Designing a nanobody against YtxJ

The target is the bacillithiol system redox-active protein YtxJ from Bacteroidota, and the binder is a 115-residue nanobody. Residues are numbered sequentially along each chain, not by an antibody scheme.

Target sequence: MDFFDFSPSISLEDIEKRSEKRRQIILKHSTRCIISSMALRNLTQCDAEADCWVLDLLNHRELSNEISVRYQITHQSPQIILLHHGEVQLSASHEQITCELLTKDYGQ

Starting design: QVQLQESGGGLVQAGGSLRLSCAVSGITVSKYVNYWYRQAPGKQRELVAIIIGEKLRFYADSAKGRFTISRDNTKNTVYLQMDNLKPEDTAVYYCNAVRNPGDYWGQGTQVTVSS

The predicted pose of the binder on its target:
Amino acid sequence: MDFFDFSPSISLEDIEKRSEKRRQIILKHSTRCIISSMALRNLTQCDAEADCWVLDLLNHRELSNEISVRYQITHQSPQIILLHHGEVQLSASHEQITCELLTKDYGQ
Amino acid sequence: QVQLQESGGGLVQAGGSLRLSCAVSGITVSKYVNYWYRQAPGKQRELVAIIIGEKLRFYADSAKGRFTISRDNTKNTVYLQMDNLKPEDTAVYYCNAVRNPGDYWGQGTQVTVSS
């Protein structure tokens, strides 16, 4: 799995378009939450075919709110949102963020 | 062969500064999520800082405002600038680079902060 910073240089529309070819994950991350750091660590070790866009919640409150409104998903920290073919396939928060959730459609 | 080599540790007075370097060979370090950890005697290893991509940086509360993680891609090297050091910062500092299946660690560098 490849990791990128979710910065203003990329839009949600761009991520949705990229999800036509390869699964895209948005990870809402906070440096003030040990559960968030553990979730990031676990995902960096995950053997899943996806791109992961890490959103710094402390510096990007507006983008976090836009994500919640756009996808109709109540904000949590940490939280993942998986996109494929322009559609949300799953979301998970806190300790429910596991590698197993990301590998269900990956290689049998 | 992948190697991570920390340097720049040592003894420093409280309030002082150190810059740690992690020189990396065998991988392109910018393609990895880069971490600094530390471990004090009798304590569990703890996260200090993370750098992802070009600009995304995260810090543990104990490091925020005092420490800065950075990377020089032309030197394939990760840095930790440590300012306003305190005795509680005394630990072995480790660099770590992670991108599945790779999870690579350095040997560590000792930082000792005296009163």
């Amino acid at each position: 799995m490849d990791f990128f910073d979710f910065s203003p240089s990329i839009s949600l529309e761009d991520i949705e378009k990229r999800s036509e070819k390869r699964r895209q994950i948005i990870l809402k991350h906070s440096t003030r939450c040990i559960i968030s750091s553990m979730a990031l660590r676990n995902l960096t070790q995950c053997d899943a075919e996806a791109d992961c866009w890490v959103l710094d919640l402390l510096n990007h409150r507006e983008l976090s709110n836009e994500i919640s409104v756009r996808y109709q998903i109540t904000h949590q920290s940490p939280q993942i949102i998986l996109l494929h073919h322009g559609e949300v396939q799953l979301s998970a928060s806190h300790e429910q963020i596991t590698c197993e959730l990301l590998t269900k459609d990956y290689g049998q | 062969q992948v190697q991570l080599q920390e340097s720049g540790g040592g003894l420093v007075q409280a309030g002082g500064s150190l810059r740690l370097s992690c020189a990396v060979s065998g991988i392109t370090v910018s393609k990895y999520v880069n971490y600094w950890y530390r471990q004090a005697p009798g304590k569990q290893r703890e996260l200090v800082a993370i750098i992802i991509g070009e600009k995304l940086r995260f810090y543990a509360d104990s490091a925020k405002g005092r420490f800065t993680i950075s990377r020089d891609n032309t030197k394939n090297t990760v840095y930790l600038q440590m300012d306003n050091l305190k005795p509680e910062d005394t630990a072995v500092y480790y660099c770590n680079a992670v991108r599945n299946p790779g999870d690579y660690w350095g040997q560590g560098t000792q930082v000792t902060v005296s009163s």

Nothing here is measured in a lab: every structure and every outcome is a computed prediction.

The starting design sits across a target helix and the strands and loops nearby. In the binder's CDR1, Val33 rests on target Phe3 and Thr44, and Tyr35 lies against the helix's Arg41. In CDR2, Ile52, Leu56 and Phe58 gather around target Val54. In CDR3, Asn96 and Asp103 both engage Arg41, Val98 and Asn100 meet Thr44, and Arg99 pairs with target Asp2. Each mutant is made from the current lead, the best design so far, and is compared with it.

The first mutant, N96D with D103L, is flagged as probably tighter than the starting design. Both swaps are in CDR3. The hydrogen bond from Asn96 to target Arg41 becomes a salt bridge from Asp96. Meanwhile Asp103 gives up its own salt bridge to Arg41 and a hydrogen bond to target Gln45, and Leu103 only grazes the two. In effect, the arginine's acidic partner moves to a new position. The binder's framework Tyr37 also comes to rest on Arg41, and Asn100 gains a hydrogen bond to the Gln45 backbone. Neither swap can be credited alone, and both are carried forward.

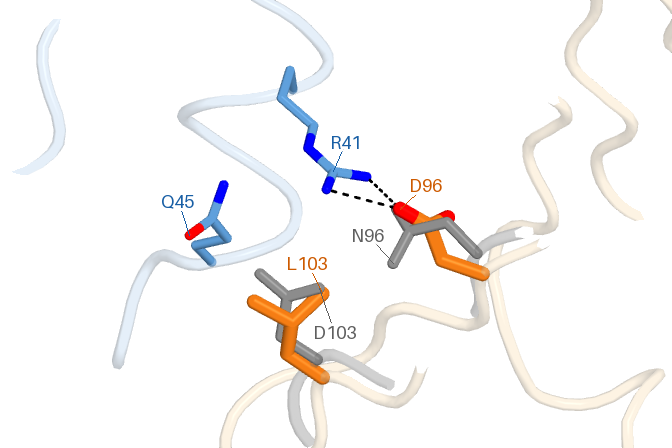
The N96D and D103L swaps, with old side chains in gray, new ones in orange, and target Arg41 and Gln45 in blue. Throughout, dashed lines are the polar contacts of just the one model drawn; the discussion ignores those that don't recur across predictions.

If the binder is given P101R, it will likely bind the target no differently. Pro101 in CDR3 has no lasting contact, whereas Arg101 leans on Asp47 in a target loop, though without forming a salt bridge. Binder Val98 picks up Gln45, and Asn100 bonds to the target's Met1 backbone but loses its contacts with Gln45 and Cys46. The gains and losses may cancel, and the current lead keeps its proline.

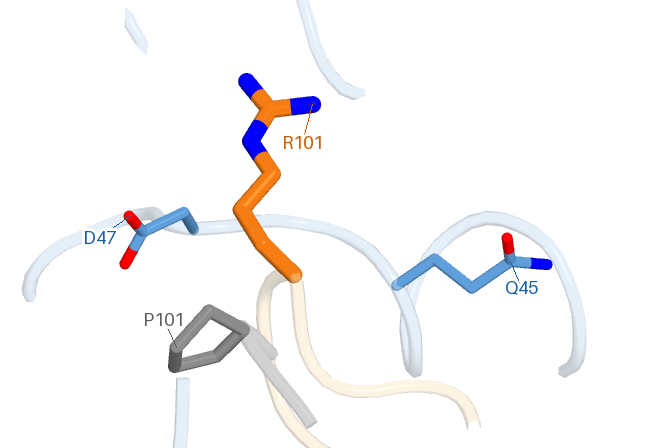
The P101R swap beside target Gln45 and Asp47.

Engagement of the target by the V33Y mutant is predicted to wane sharply. Val33 in CDR1 fits against target Phe3 and Thr44, and a tyrosine ring plausibly needs more room than they leave. The mutant cannot be placed reliably on the target, so crowding is only an inference. Val33 stays.

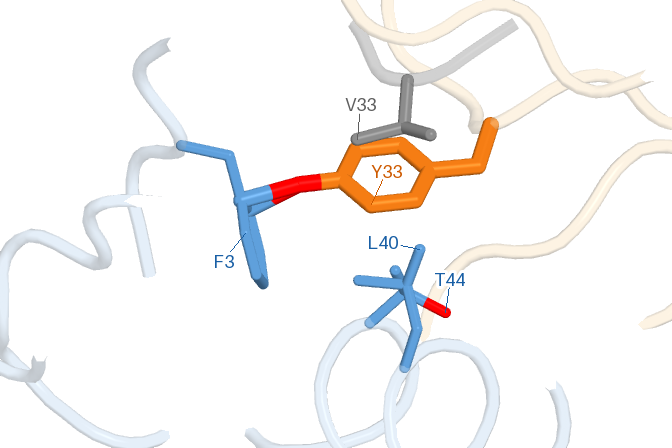
The V33Y swap near target Phe3, Leu40 and Thr44.

F58E is flagged as probably looser than the current lead. The ring of Phe58 in CDR2 covers target His29, Thr31, Val54 and Asp56. Glutamate offers less nonpolar surface and would bring a negative charge near Asp56. Either could matter, but the mutant's position is too uncertain to tell, and it is set aside.

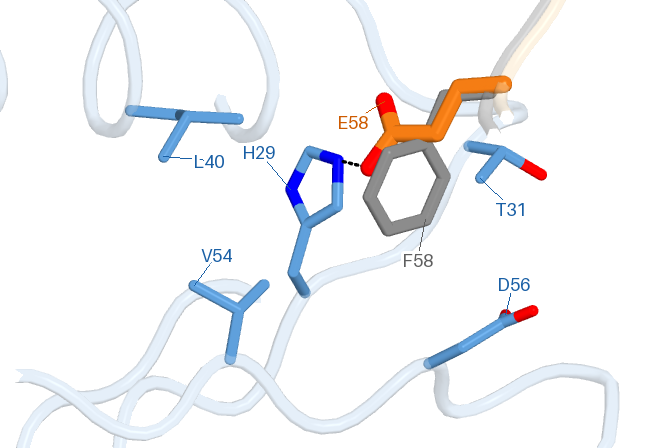
The F58E swap with target His29, Thr31, Leu40, Val54 and Asp56.

Given N100I, the binder will likely bind much worse. Asn100 in CDR3 makes a backbone-to-backbone hydrogen bond with target Thr44, bonds to the Gln45 backbone, and nestles against Gln45, Cys46 and Asp47. No dependable pose emerges for the mutant. Isoleucine branches right beside the main chain, so it may resist the shape this loop needs to reach Thr44. The swap is dropped.

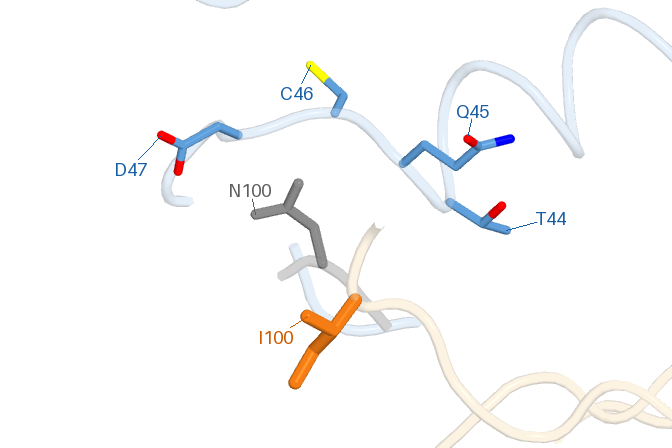
The N100I swap, overlaid on the earlier pose, with target Thr44, Gln45, Cys46 and Asp47.

Engagement by the D96S mutant is expected to fall steeply. Asp96 supplies the current lead's salt bridge to target Arg41, and serine is both shorter and uncharged. The resulting complex is uncertain, but a reasonable reading is that the arginine needs an acidic partner, which position 103 no longer provides. Asp96 is retained.

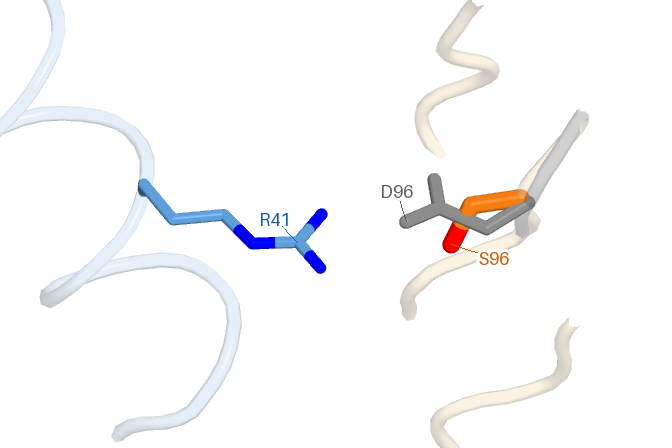
The D96S swap, overlaid on the earlier pose, beside target Arg41.

F58L is flagged as probably far looser than the current lead. Leucine keeps this CDR2 position hydrophobic, yet the mutant finds no convincing placement. Since both glutamate and leucine fall short, the shared cause may be the loss of a broad, flat ring able to span target His29, Thr31, Val54 and Asp56. Phe58 remains.

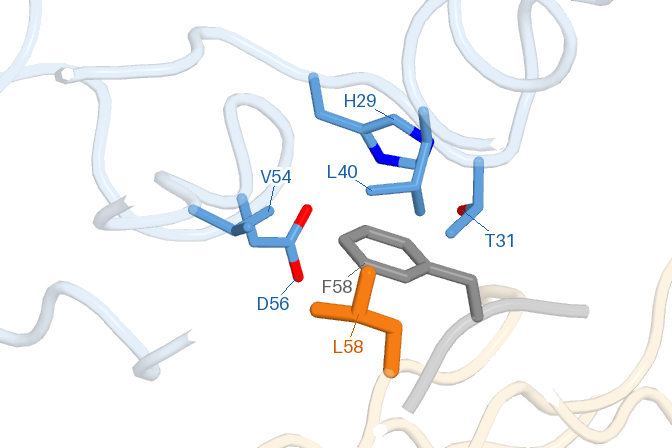
The F58L swap with target His29, Thr31, Leu40, Val54 and Asp56.

With V98N and N100K together, the binder will likely bind much worse. One swap makes the nonpolar CDR3 contact with target Thr44 polar, and the other puts a long, charged side chain on the residue whose backbone bonds to Thr44. A lysine might seem a good match for nearby target Asp47, but no trustworthy pose supports that idea. The blame cannot be divided, and neither swap is kept.

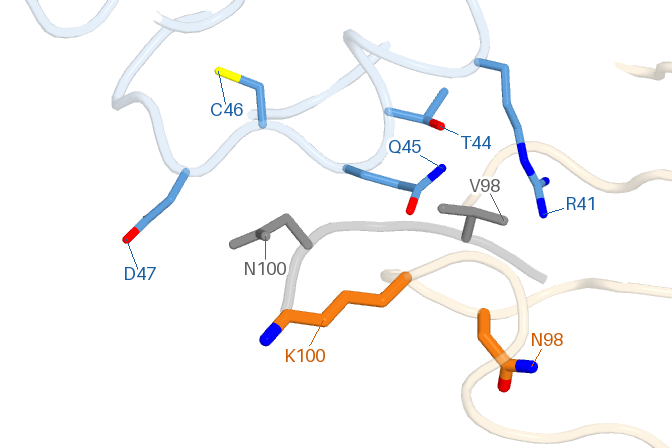
The V98N and N100K swaps, overlaid on the earlier pose, with target Arg41, Thr44, Gln45, Cys46 and Asp47.

Predicted engagement drops heavily for the mutant carrying I52W and F58Y. Ile52 in CDR2 sits in a hydrophobic patch formed by target Phe3, Phe4, Leu40 and Val54, which tryptophan could overfill. Tyr58 keeps its ring but adds a hydroxyl that must also be accommodated. With two swaps and no clear pose, either might be responsible, and the current lead is unchanged.

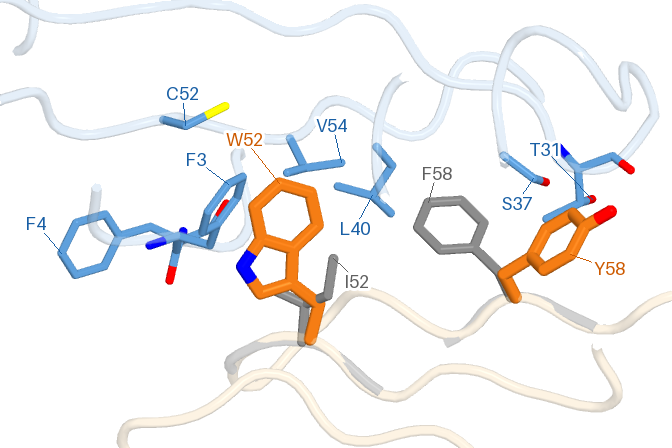
The I52W and F58Y swaps, overlaid on the earlier pose, with target residues including Phe3, Phe4, Thr31, Leu40 and Val54.

K55N is flagged as probably tighter than the current lead. Lys55 in CDR2 only brushes target Asp5, and Asn55 does the same, so the contacts do not explain the gain. Notice that a positive charge near an acid is not automatically worth keeping. Asn55 is carried forward.

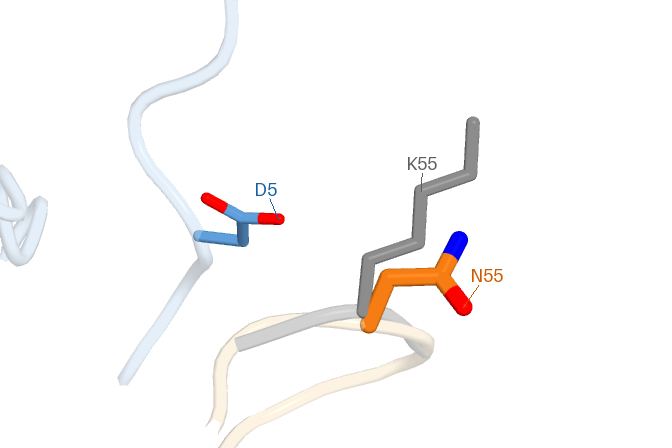
The K55N swap beside target Asp5.

If the binder is given L56I and D96N, it will likely bind far worse. Leu56 in CDR2 lies on target Asp5, Val54 and Asp56, and isoleucine shifts the branch point of that side chain. Asn96 restores the starting residue, but now without Asp103, so neither position offers target Arg41 an acid. That agrees with the serine result, although the pose is unresolved and Ile56 may also contribute. Both swaps are discarded.

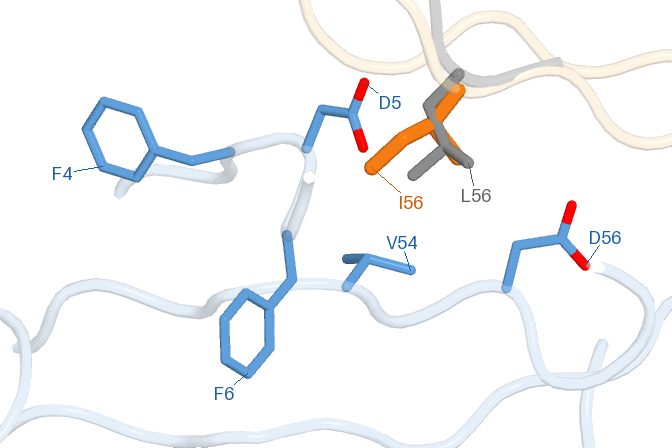
The L56I swap, overlaid on the earlier pose, with target Phe4, Asp5, Phe6, Val54 and Asp56.

P101R returns, now alongside Asn55, and engagement is predicted to intensify. Where Pro101 has no stable contact, Arg101 both rests on target Asp47 and forms a salt bridge with it. As before, binder Val98 gains Gln45, and Asn100 reaches the Met1 backbone while ceasing to lie against Gln45 and Cys46. Binder Leu56 also slips off target Asp56. The salt bridge, absent in the earlier attempt, may account for the gain, though the contacts do not show why it forms this time. Arg101 joins the current lead.

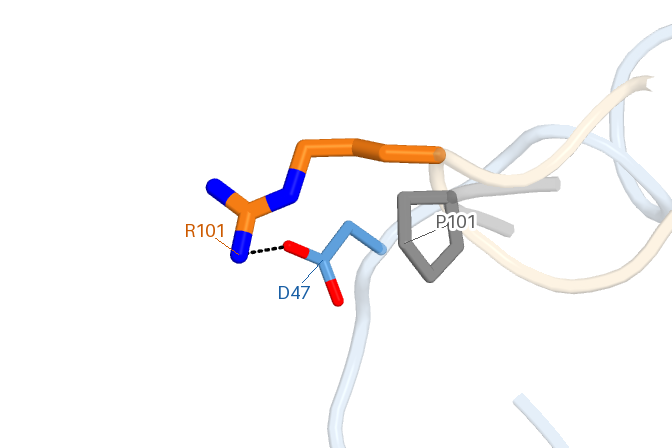
The P101R swap beside target Asp47.

V33I is flagged as probably much looser than the current lead. Isoleucine adds just one carbon to the CDR1 side chain facing target Phe3 and Thr44, yet the mutant has no reliable placement. Taken with the tyrosine result, this suggests a space that valine already fills, and valine is kept.

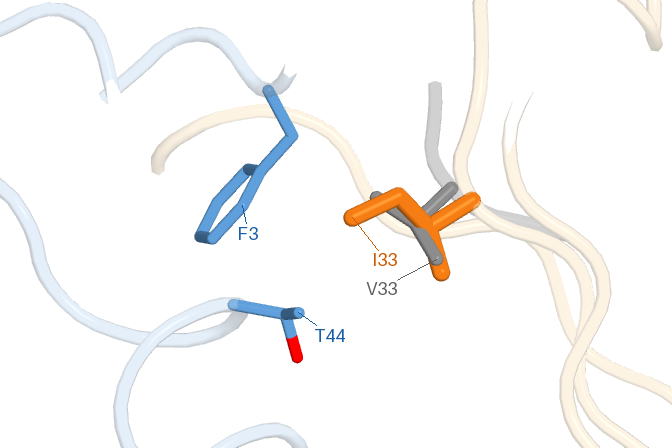
The V33I swap with target Phe3 and Thr44.

Given Y35Q, the binder will likely bind considerably worse. Tyr35 in CDR1 lies against target Arg41, and aromatic rings are good partners for arginine's flat, charged end. Glutamine can form hydrogen bonds but has no such face. That loss is a plausible cause, though the mutant's pose is uncertain. Tyr35 stays.

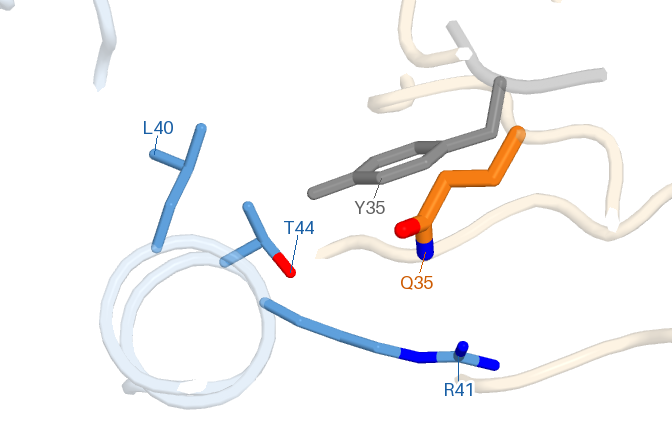
The Y35Q swap near target Leu40, Arg41 and Thr44.

Engagement by the mutant with I52L and N100G is predicted to strengthen. In CDR2, Leu52 keeps target Leu40 and Val54 but lets go of Phe3 and Phe4. In CDR3, Gly100 loses the contacts with target Met1 and Asp47 while preserving the backbone bond to Thr44. Meanwhile binder Glu54, Asn55 and Leu56 all gain backbone hydrogen bonds to target Asp5, which may outweigh the lost packing. The asparagine side chain is dispensable here, so the earlier isoleucine result more likely reflects an awkward shape than missing polar contacts. The two swaps are not separated, and both are carried forward.

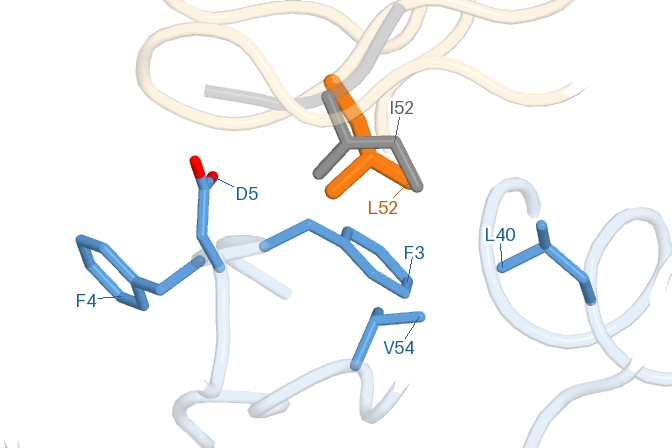
The I52L swap with target Phe3, Phe4, Asp5, Leu40 and Val54.

Y35I is flagged as probably far looser than the current lead. Isoleucine gives this CDR1 position a nonpolar side chain without a ring, and no credible pose results. Because polar glutamine also fares badly, the likeliest inference is that target Arg41 needs the tyrosine's aromatic face or its reach. The swap is not kept.

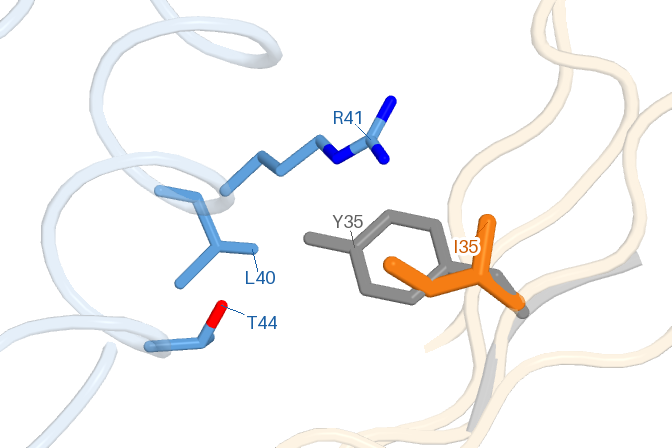
The Y35I swap near target Leu40, Arg41 and Thr44.

If the binder is given E54K, it will likely bind no differently. Glu54 in CDR2 holds target Asp5 through its backbone, and Lys54 makes the same bond. The charge reversal probably matters little because the contact does not use the binder's side chain. Glu54 remains.

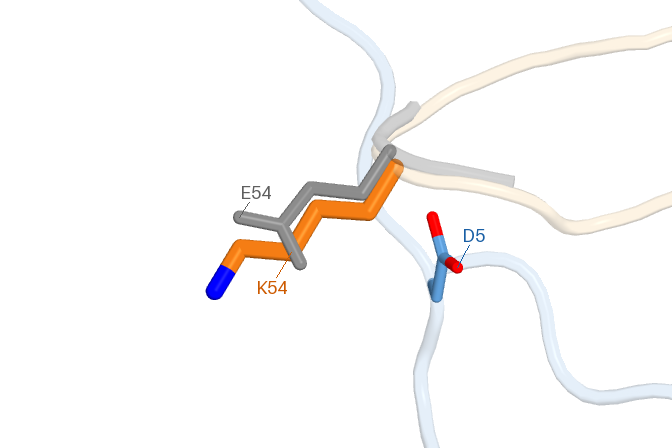
The E54K swap beside target Asp5.

The best design overall carries I52L, K55N, N96D, N100G, P101R and D103L. It is predicted to bind far better than the starting design, and its interface is modelled with confidence.

Final design: QVQLQESGGGLVQAGGSLRLSCAVSGITVSKYVNYWYRQAPGKQRELVAIILGENLRFYADSAKGRFTISRDNTKNTVYLQMDNLKPEDTAVYYCDAVRGRGLYWGQGTQVTVSS

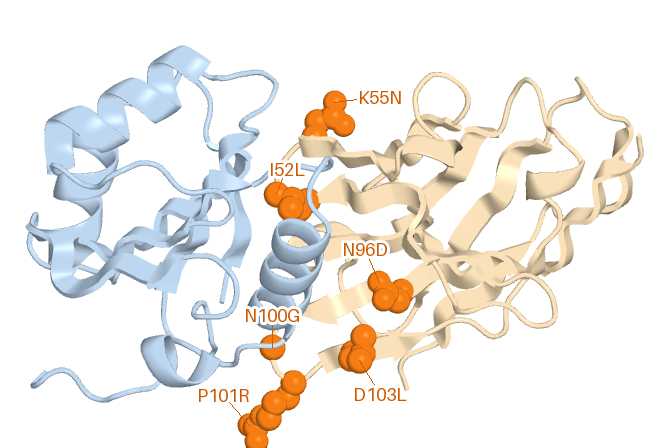
The whole final complex, with the target in pale blue, the binder in pale orange, and side chains that differ from the start as orange spheres.

So what does this target want? At its helix, the predictions favor an acid at binder position 96 and tyrosine at 35 to hold Arg41, with Tyr37 alongside. They favor a small valine at 33 against Phe3 and Thr44. Around target Val54, they favor phenylalanine at 58 and medium-sized aliphatic residues at 52 and 56, both leucine in the best design.

At the edges, the predictions favor backbone hydrogen bonds: from binder positions 54 to 56 onto Asp5, with asparagine preferred to lysine at 55, and from position 100 onto Thr44, where glycine suffices. Arginine at 101 is favored when it can form a salt bridge with Asp47. Val98 on the helix and Arg99 paired with Asp2 complete the modelled interface, although neither is tested alone.

The predictions argue against enlarging position 33, removing the ring at 35 or 58, placing isoleucine at 100, and leaving Arg41 without an acidic partner. Tryptophan at 52, tyrosine at 58, isoleucine at 56, asparagine at 98 and lysine at 100 also call for caution, but each appears only in a double mutant, so its own effect is unknown.